Nanobody variants against a flavodoxin-like domain-containing protein

The target is a flavodoxin-like domain-containing protein from Methanobrevibacter.

Target sequence: MNLIIYFSAEGHTKKAAFKLHELISSEIFEIKTEIPYPDDHKKLLEAAKKQWKNREVVELENDINIDKFDTIYLCYPNWFGTLPLAVASFLKSHDFTDKKITAICTHGGSGLGNSLKDIKKLAAGVNIKGSLAIYSEDIK

Starting nanobody, numbered sequentially rather than by an antibody scheme: QLQLVESGGGLVQAGGSLRLSCTASGSVFAMGWFRQGPGKEREFVAYIVVITGDTYYADSVKGRFTISRDNAKNTLYLQMNSLKSEDTAVYYCAALDSGRSFRIVWGKGTRVTVSS

Backbone model:
Amino acid sequence: MNLIIYFSAEGHTKKAAFKLHELISSEIFEIKTEIPYPDDHKKLLEAAKKQWKNREVVELENDINIDKFDTIYLCYPNWFGTLPLAVASFLKSHDFTDKKITAICTHGGSGLGNSLKDIKKLAAGVNIKGSLAIYSEDIK
Amino acid sequence: QLQLVESGGGLVQAGGSLRLSCTASGSVFAMGWFRQGPGKEREFVAYIVVITGDTYYADSVKGRFTISRDNAKNTLYLQMNSLKSEDTAVYYCAALDSGRSFRIVWGKGTRVTVSS
């Protein structure tokens, strides 16, 4: 069973996740934060940077039981050289023993950054099967 | 700019076999086969995720169809055995482009006709 999990603040990662969903038979789940990020790009960056500097724990509005899924496609933007804190919160809250993750990272030029190392640290028991860095402006 | 070229369709008697081929011109994340029968919506048949090697099949073709890939030739195959009249369709190769854009590209299709 395949699950696509994505977090997206500006829509690029959402678009990539749904293109994957069109080809890959899967369920799809959006990580949503309790406090939404601002729509305005400058305010979004400022809010995200403040959370990152303050080592904030980002509370999530929703969750999904991952037990029935053995293969996960994790889609996220590169924020400050790694995965967003919302994704970190999701990974910490689940047991990934016997789960396979393929990482799909959207970026503006930074590639994956340290995100694979962070997935390995945060997702207990995970097997990272593969990764792809997608330049956000290439997503059509 | 990614191009997909299918071949291998044709006329075959029920119970027979065919092998479809699809060659991609560039990097792909996943490749697969979809089909559209007369008067029907396009439906999933099988796909491979290239970087992991994982394969997936529609229930209607499990045990009869085998998907495989020659990485050196960038070519996807669909071995179709024990063909039934309901397998009659135009078979389309599809791929998720990972080289230049992140979009699904479709081939022109190859017709498979299963006669009773």

All structures and effects on binding described here come from computational prediction, not laboratory measurement.

(1) With Met31→Glu/Ser101→Pro, predicted binding rises above that of the starting design. Ser101 only grazes target Asp138, whereas Pro101 rests against target Lys140, and Glu31 adds a marginal contact with target Leu23. Binder Arg100 also gains target Tyr135, and binder Phe102 gains a backbone hydrogen bond to Lys140. Proline may steady this loop, although the two effects are not separated here. This variant becomes the template, the best design so far, on which further edits are made.

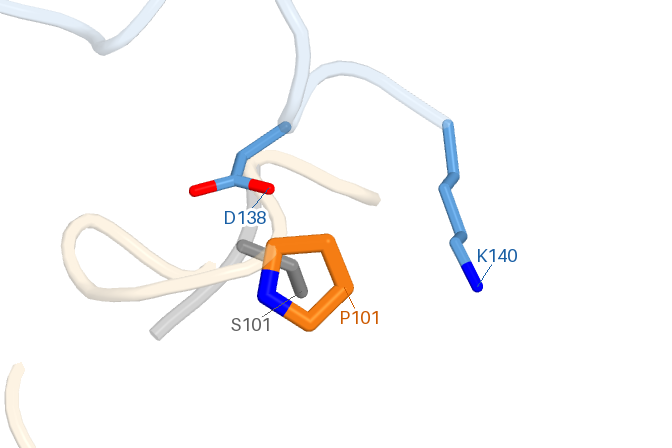
Ser101→Pro beside target Asp138 and Lys140, with the old side chain gray, the new one orange and target residues blue. These views use one predicted model apiece and draw its polar contacts as dashes; some don't hold up in repeat predictions, and the text doesn't count them.

(2) Computationally, the binder carrying Asp54→Arg compares very unfavorably with the template. Asp54 lightly touches target Thr71 and Lys100. Arginine forms a salt bridge with target Asp70 and a hydrogen bond to Thr71, but brings positive charge close to Lys100, a repulsion that probably outweighs both gains.

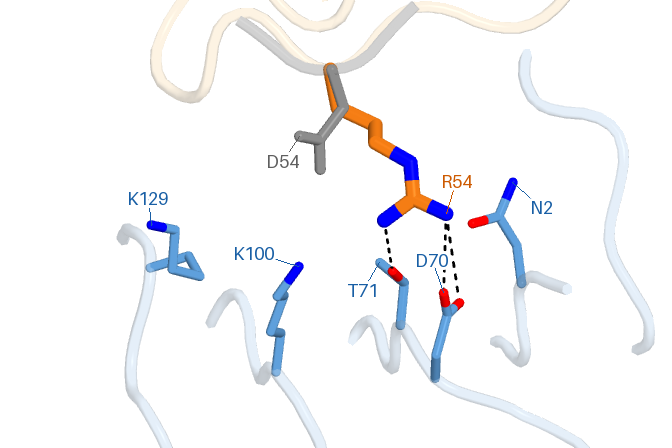
Asp54→Arg with target Asp70, Thr71 and Lys100.

(3) Between the template and the Phe102→Leu variant, the better predicted binder is the template, by far. Phe102 nestles among target Ala16, Lys19, Leu132, Ile134 and Ile139. Leucine loses Lys19, Leu132 and the backbone hydrogen bond to target Lys140, suggesting that it is too small for this largely nonpolar pocket.

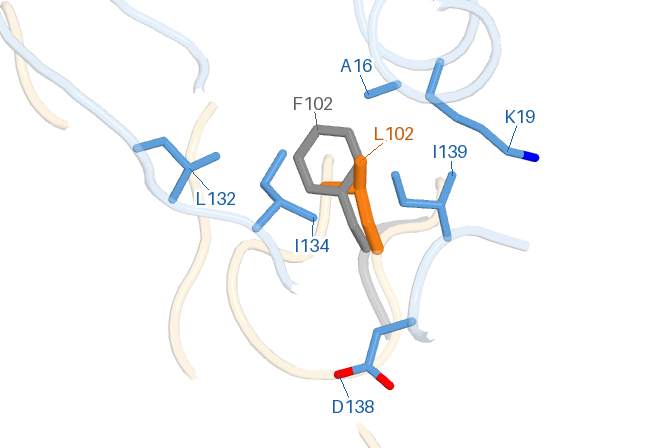
Phe102→Leu among target Ala16, Lys19, Leu132, Ile134 and Ile139.

(4) The binder with Phe29→Ile is expected to bind much less avidly than the template. Phe29 spans target Leu20, Tyr73, Thr102, Ile104 and Leu132, of which isoleucine retains only Leu132. Binder Val49 picks up Tyr73, but apparently cannot replace the broad coverage of the ring.

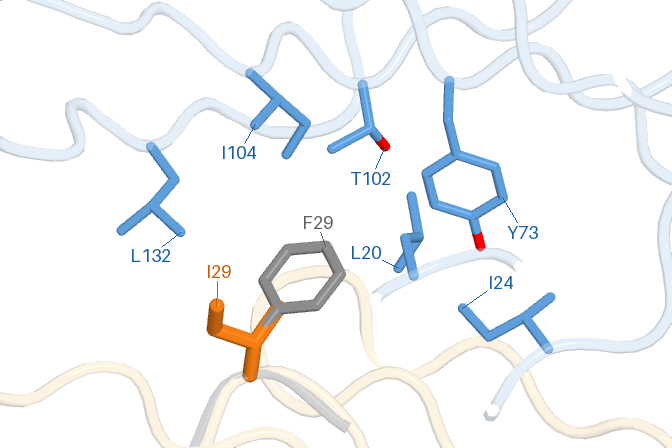
Phe29→Ile among target Leu20, Tyr73, Thr102, Ile104 and Leu132.

(5) Leu96→Trp leaves the nanobody a far weaker binder in the prediction. Leu96 sits against target Leu20 on a helix, whereas the tryptophan cannot be placed reliably. Crowding by the large ring is plausible, but there are no dependable contacts to confirm it.

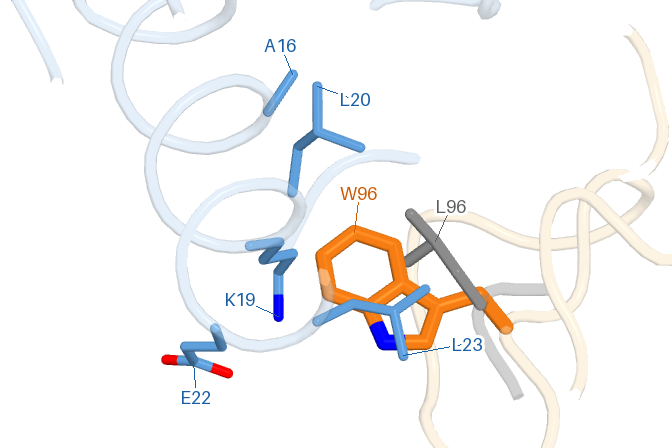
Leu96→Trp near target Lys19, Leu20 and Leu23.

(6) Given Phe29→Leu, modelled binding drops below that of the template. Like isoleucine, leucine keeps only target Leu132 among the ring's partners. The penalty is milder, perhaps because binder Ala30 now meets target Ile24, but hydrophobicity alone seems insufficient at position 29.

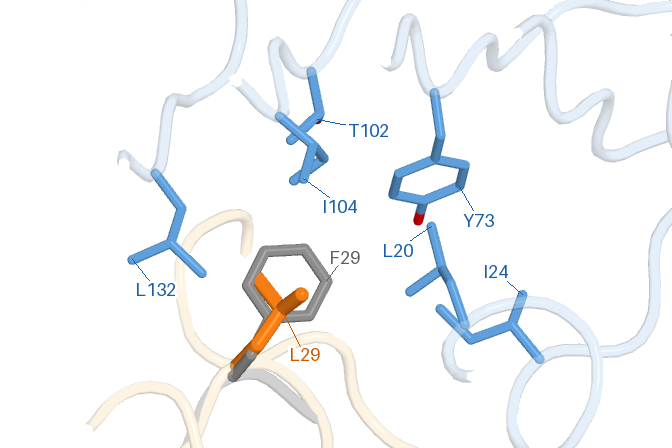
Phe29→Leu among target Leu20, Ile24, Tyr73 and Leu132.

(7) In the computation, the binder carrying Asp54→Asn compares unfavorably with the template. Both side chains sit at the margin of the interface, aspartate near target Thr71 and Lys100, asparagine near target Thr71 and Tyr73. Since their shapes are similar, the loss points to a preference for negative charge near Lys100, consistent with the larger penalty for arginine.

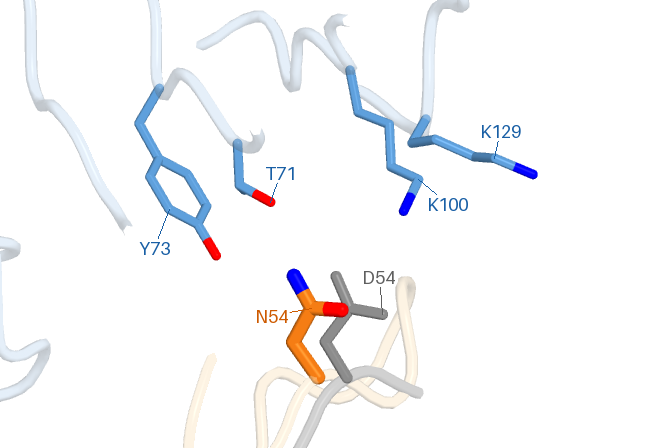
Asp54→Asn with target Thr71, Tyr73 and Lys100.

(8) Of the template and the Tyr47→Lys variant, the template is predicted to bind much better. Lysine preserves the contact with target Ile24 and the hydrogen bond to the backbone of target Ser25, but loses the hydrogen bond to target Asn2. That loss, along with exchanging a rigid ring for a flexible charged chain, may explain the result.

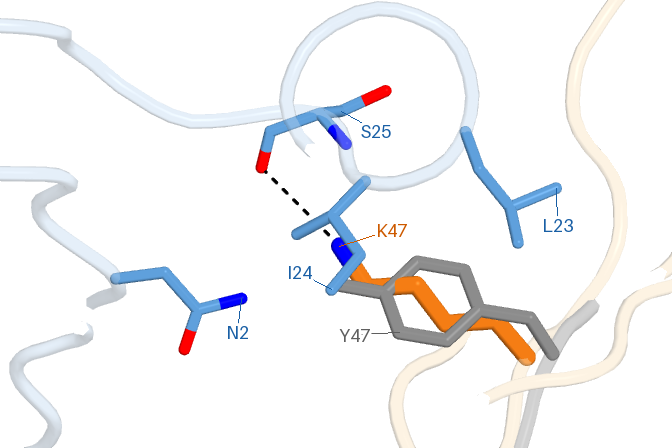
Tyr47→Lys beside target Asn2, Ile24 and Ser25.

(9) The binder with Glu31→Ala/Arg100→Leu is predicted to hold the target far less tightly than the template does. Position 31 only brushes target Leu23 in either form. Leu100 stays against target Asp138 but lacks arginine's salt bridge to it and its contact with target Tyr135. Position 100 looks the likelier cause, though this pair does not isolate it.

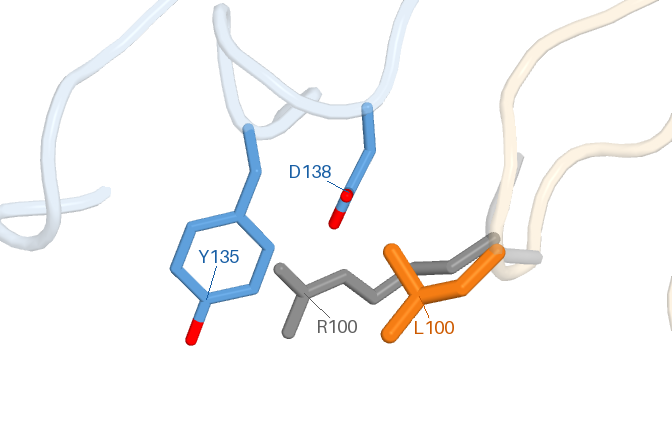
Arg100→Leu with target Tyr135 and Asp138.

(10) Val49→Tyr/Phe102→Tyr yields a much weaker computed binder. In the template, Val49 just reaches target Ile24 and Tyr73, while Phe102 fills its pocket. Neither tyrosine has a trustworthy modelled position, so the contacts cannot show whether extra bulk at 49, a hydroxyl at 102, or both are responsible.

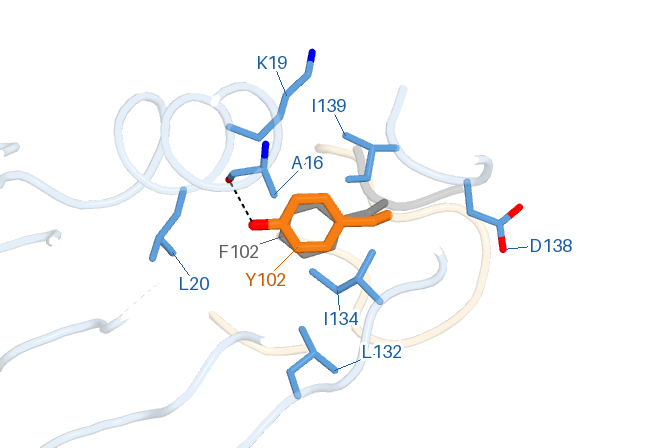
Phe102→Tyr near target Ala16, Lys19, Leu132, Ile134 and Ile139.

(11) With Pro101→Gln, predicted binding falls relative to the template. Glutamine still lies against target Lys140, but binder Arg100 loses target Tyr135, a contact that appears with proline in variant 1. This supports the inference that proline's restricted backbone helps to position its neighbors.

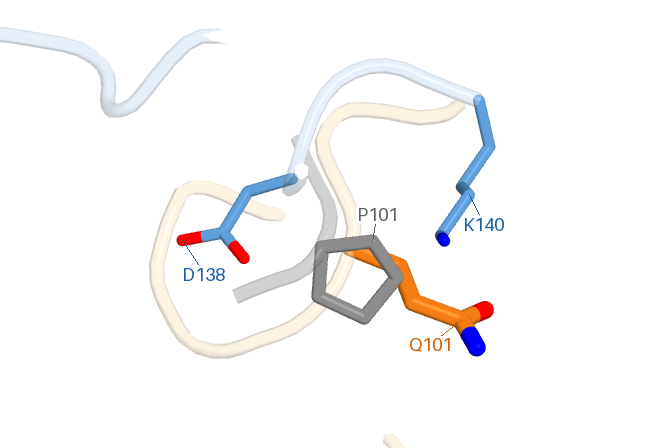
Pro101→Gln beside target Asp138 and Lys140.

(12) Computationally, the binder carrying Ile51→Asn/Ile104→Val binds comparably to the template, which is retained. Asn51 trades contact with target Gly130 for a hydrogen bond to the backbone of target Ser131, and Val104 still touches target Glu22. Binder Asp54 gains a salt bridge with target Lys129, while binder Tyr47 loses its hydrogen bond to target Ser25. The gains and losses may cancel.

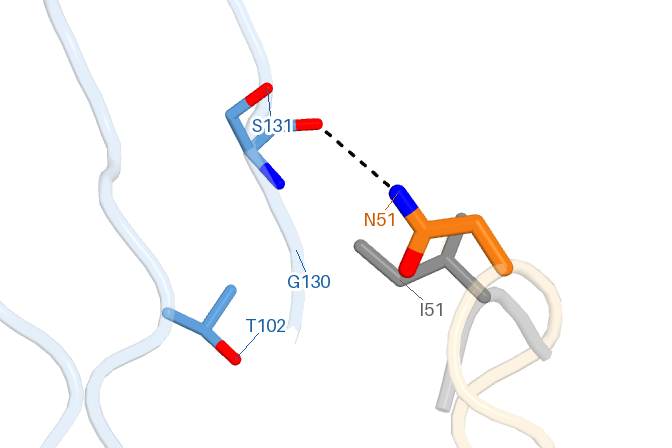
Ile51→Asn with target Thr102, Gly130 and Ser131.

(13) Between the template and the Ile51→Gln variant, the better predicted binder is the variant, which becomes the new template. Glutamine keeps isoleucine's contact with target Gly130 and adds a hydrogen bond to the backbone of target Ser131. Its longer side chain may reach that strand more comfortably than asparagine does. Elsewhere, binder Pro101 gains target Asp138, while binder Tyr47 loses its bond to target Ser25 and binder Ser98 leaves target Leu132.

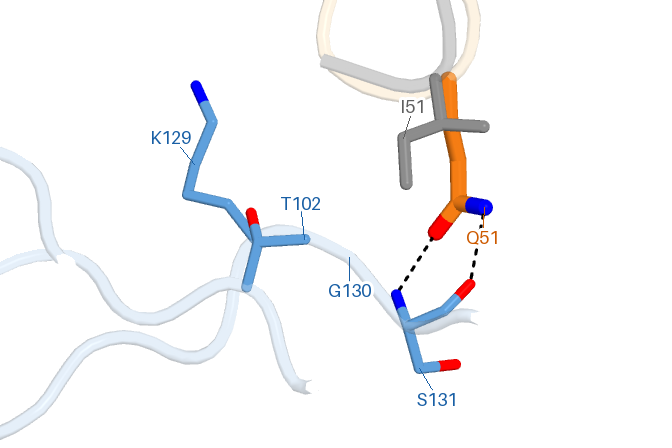
Ile51→Gln with target Lys129, Gly130 and Ser131.

(14) The binder with Thr52→Phe/Arg100→Ser is expected to bind far less avidly than the new template. Phe52 extends threonine's contact with target Lys129 to target Thr102 and Gly130. Ser100 hydrogen-bonds to target Asp138 but gives up the salt bridge and target Tyr135. Those losses may dominate, although the effect of Phe52 alone is unknown.

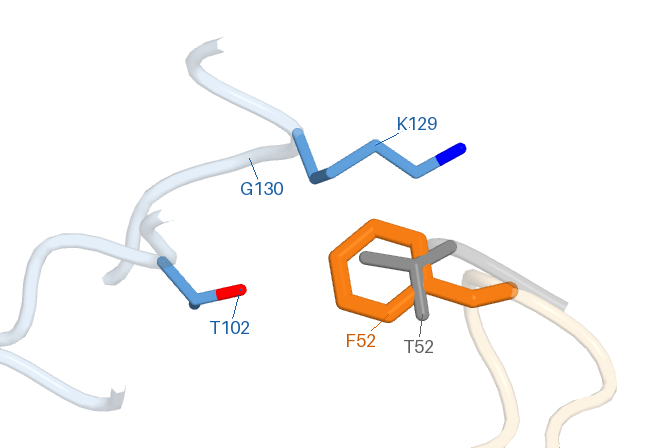
Thr52→Phe beside target Thr102, Lys129 and Gly130.

(15) Arg100→Ser/Arg103→Ala leaves a far weaker predicted binder. Serine again offers target Asp138 only a hydrogen bond. Ala103 loses arginine's contact with target Lys140 and merely skims target Lys19. Shortening both side chains probably loosens the hold on this target loop, in proportions that remain unresolved.

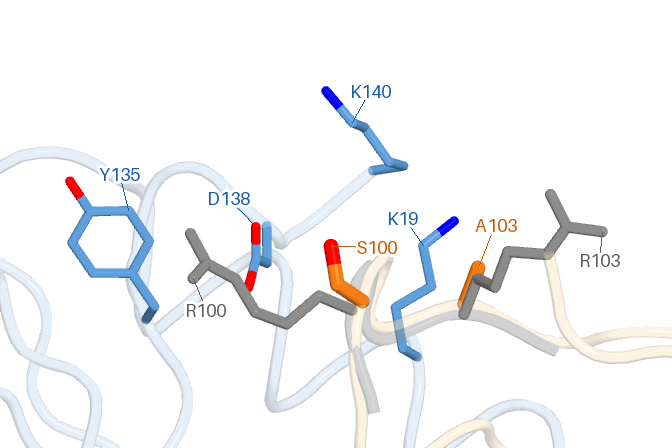
Arg100→Ser/Arg103→Ala with target Lys19, Tyr135, Asp138 and Lys140.

(16) Given Arg100→Phe, computed binding drops sharply. The ring touches target Asp138 but cannot form a salt bridge, and contact with target Tyr135 disappears. This single edit isolates position 100 and suggests that bulk cannot substitute for arginine's charge and reach, in line with the leucine and serine variants.

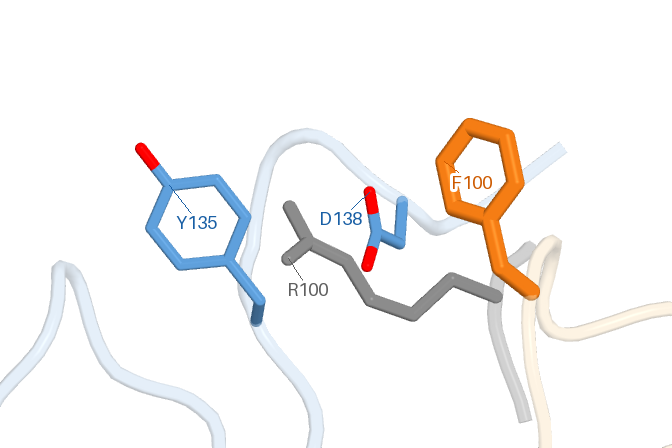
Arg100→Phe with target Tyr135 and Asp138.

(17) In the prediction, the binder carrying Ile104→Leu compares favorably with the template, and the edit is kept. Isoleucine contacts target Lys19 and Glu22, whereas leucine contacts target Glu22 and Leu23. Binder Tyr47 also meets Leu23, although binder Gln51 loses target Gly130. Branching farther from the backbone may let leucine cover this nonpolar part of the helix better.

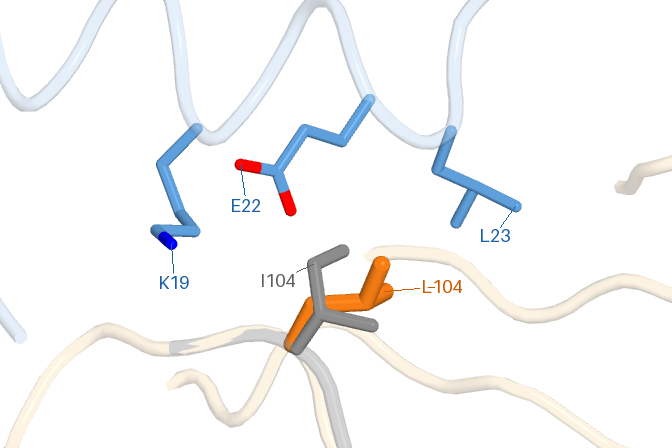
Ile104→Leu beside target Lys19, Glu22 and Leu23.

Variant 17 is the best design overall. It carries Met31→Glu/Ile51→Gln/Ser101→Pro/Ile104→Leu, has a confidently modelled interface, and is predicted to bind far better than the starting nanobody.

Final sequence: QLQLVESGGGLVQAGGSLRLSCTASGSVFAEGWFRQGPGKEREFVAYIVVQTGDTYYADSVKGRFTISRDNAKNTLYLQMNSLKSEDTAVYYCAALDSGRPFRLVWGKGTRVTVSS

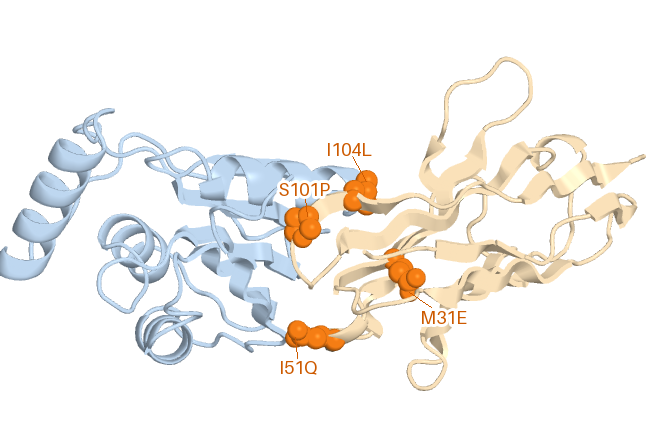
The final complex, with the target pale blue, the binder pale orange and side chains that differ from the start as orange spheres.

Against this target, the predictions favor phenylalanine at binder positions 29 and 102, covering the largely nonpolar surfaces around target Leu132. They also favor complementary charges, with binder Arg100 facing target Asp138 and binder Asp54 facing target Lys100. In support, the binder does best with Tyr47 hydrogen-bonding to target Asn2, Gln51 reaching the backbone of target Ser131, proline at 101, and leucines at 96 and 104 along the target helix. The predictions argue against smaller aliphatic residues at binder positions 29 and 102, loss of the charge at 54 or 100, lysine at 47 and tryptophan at 96.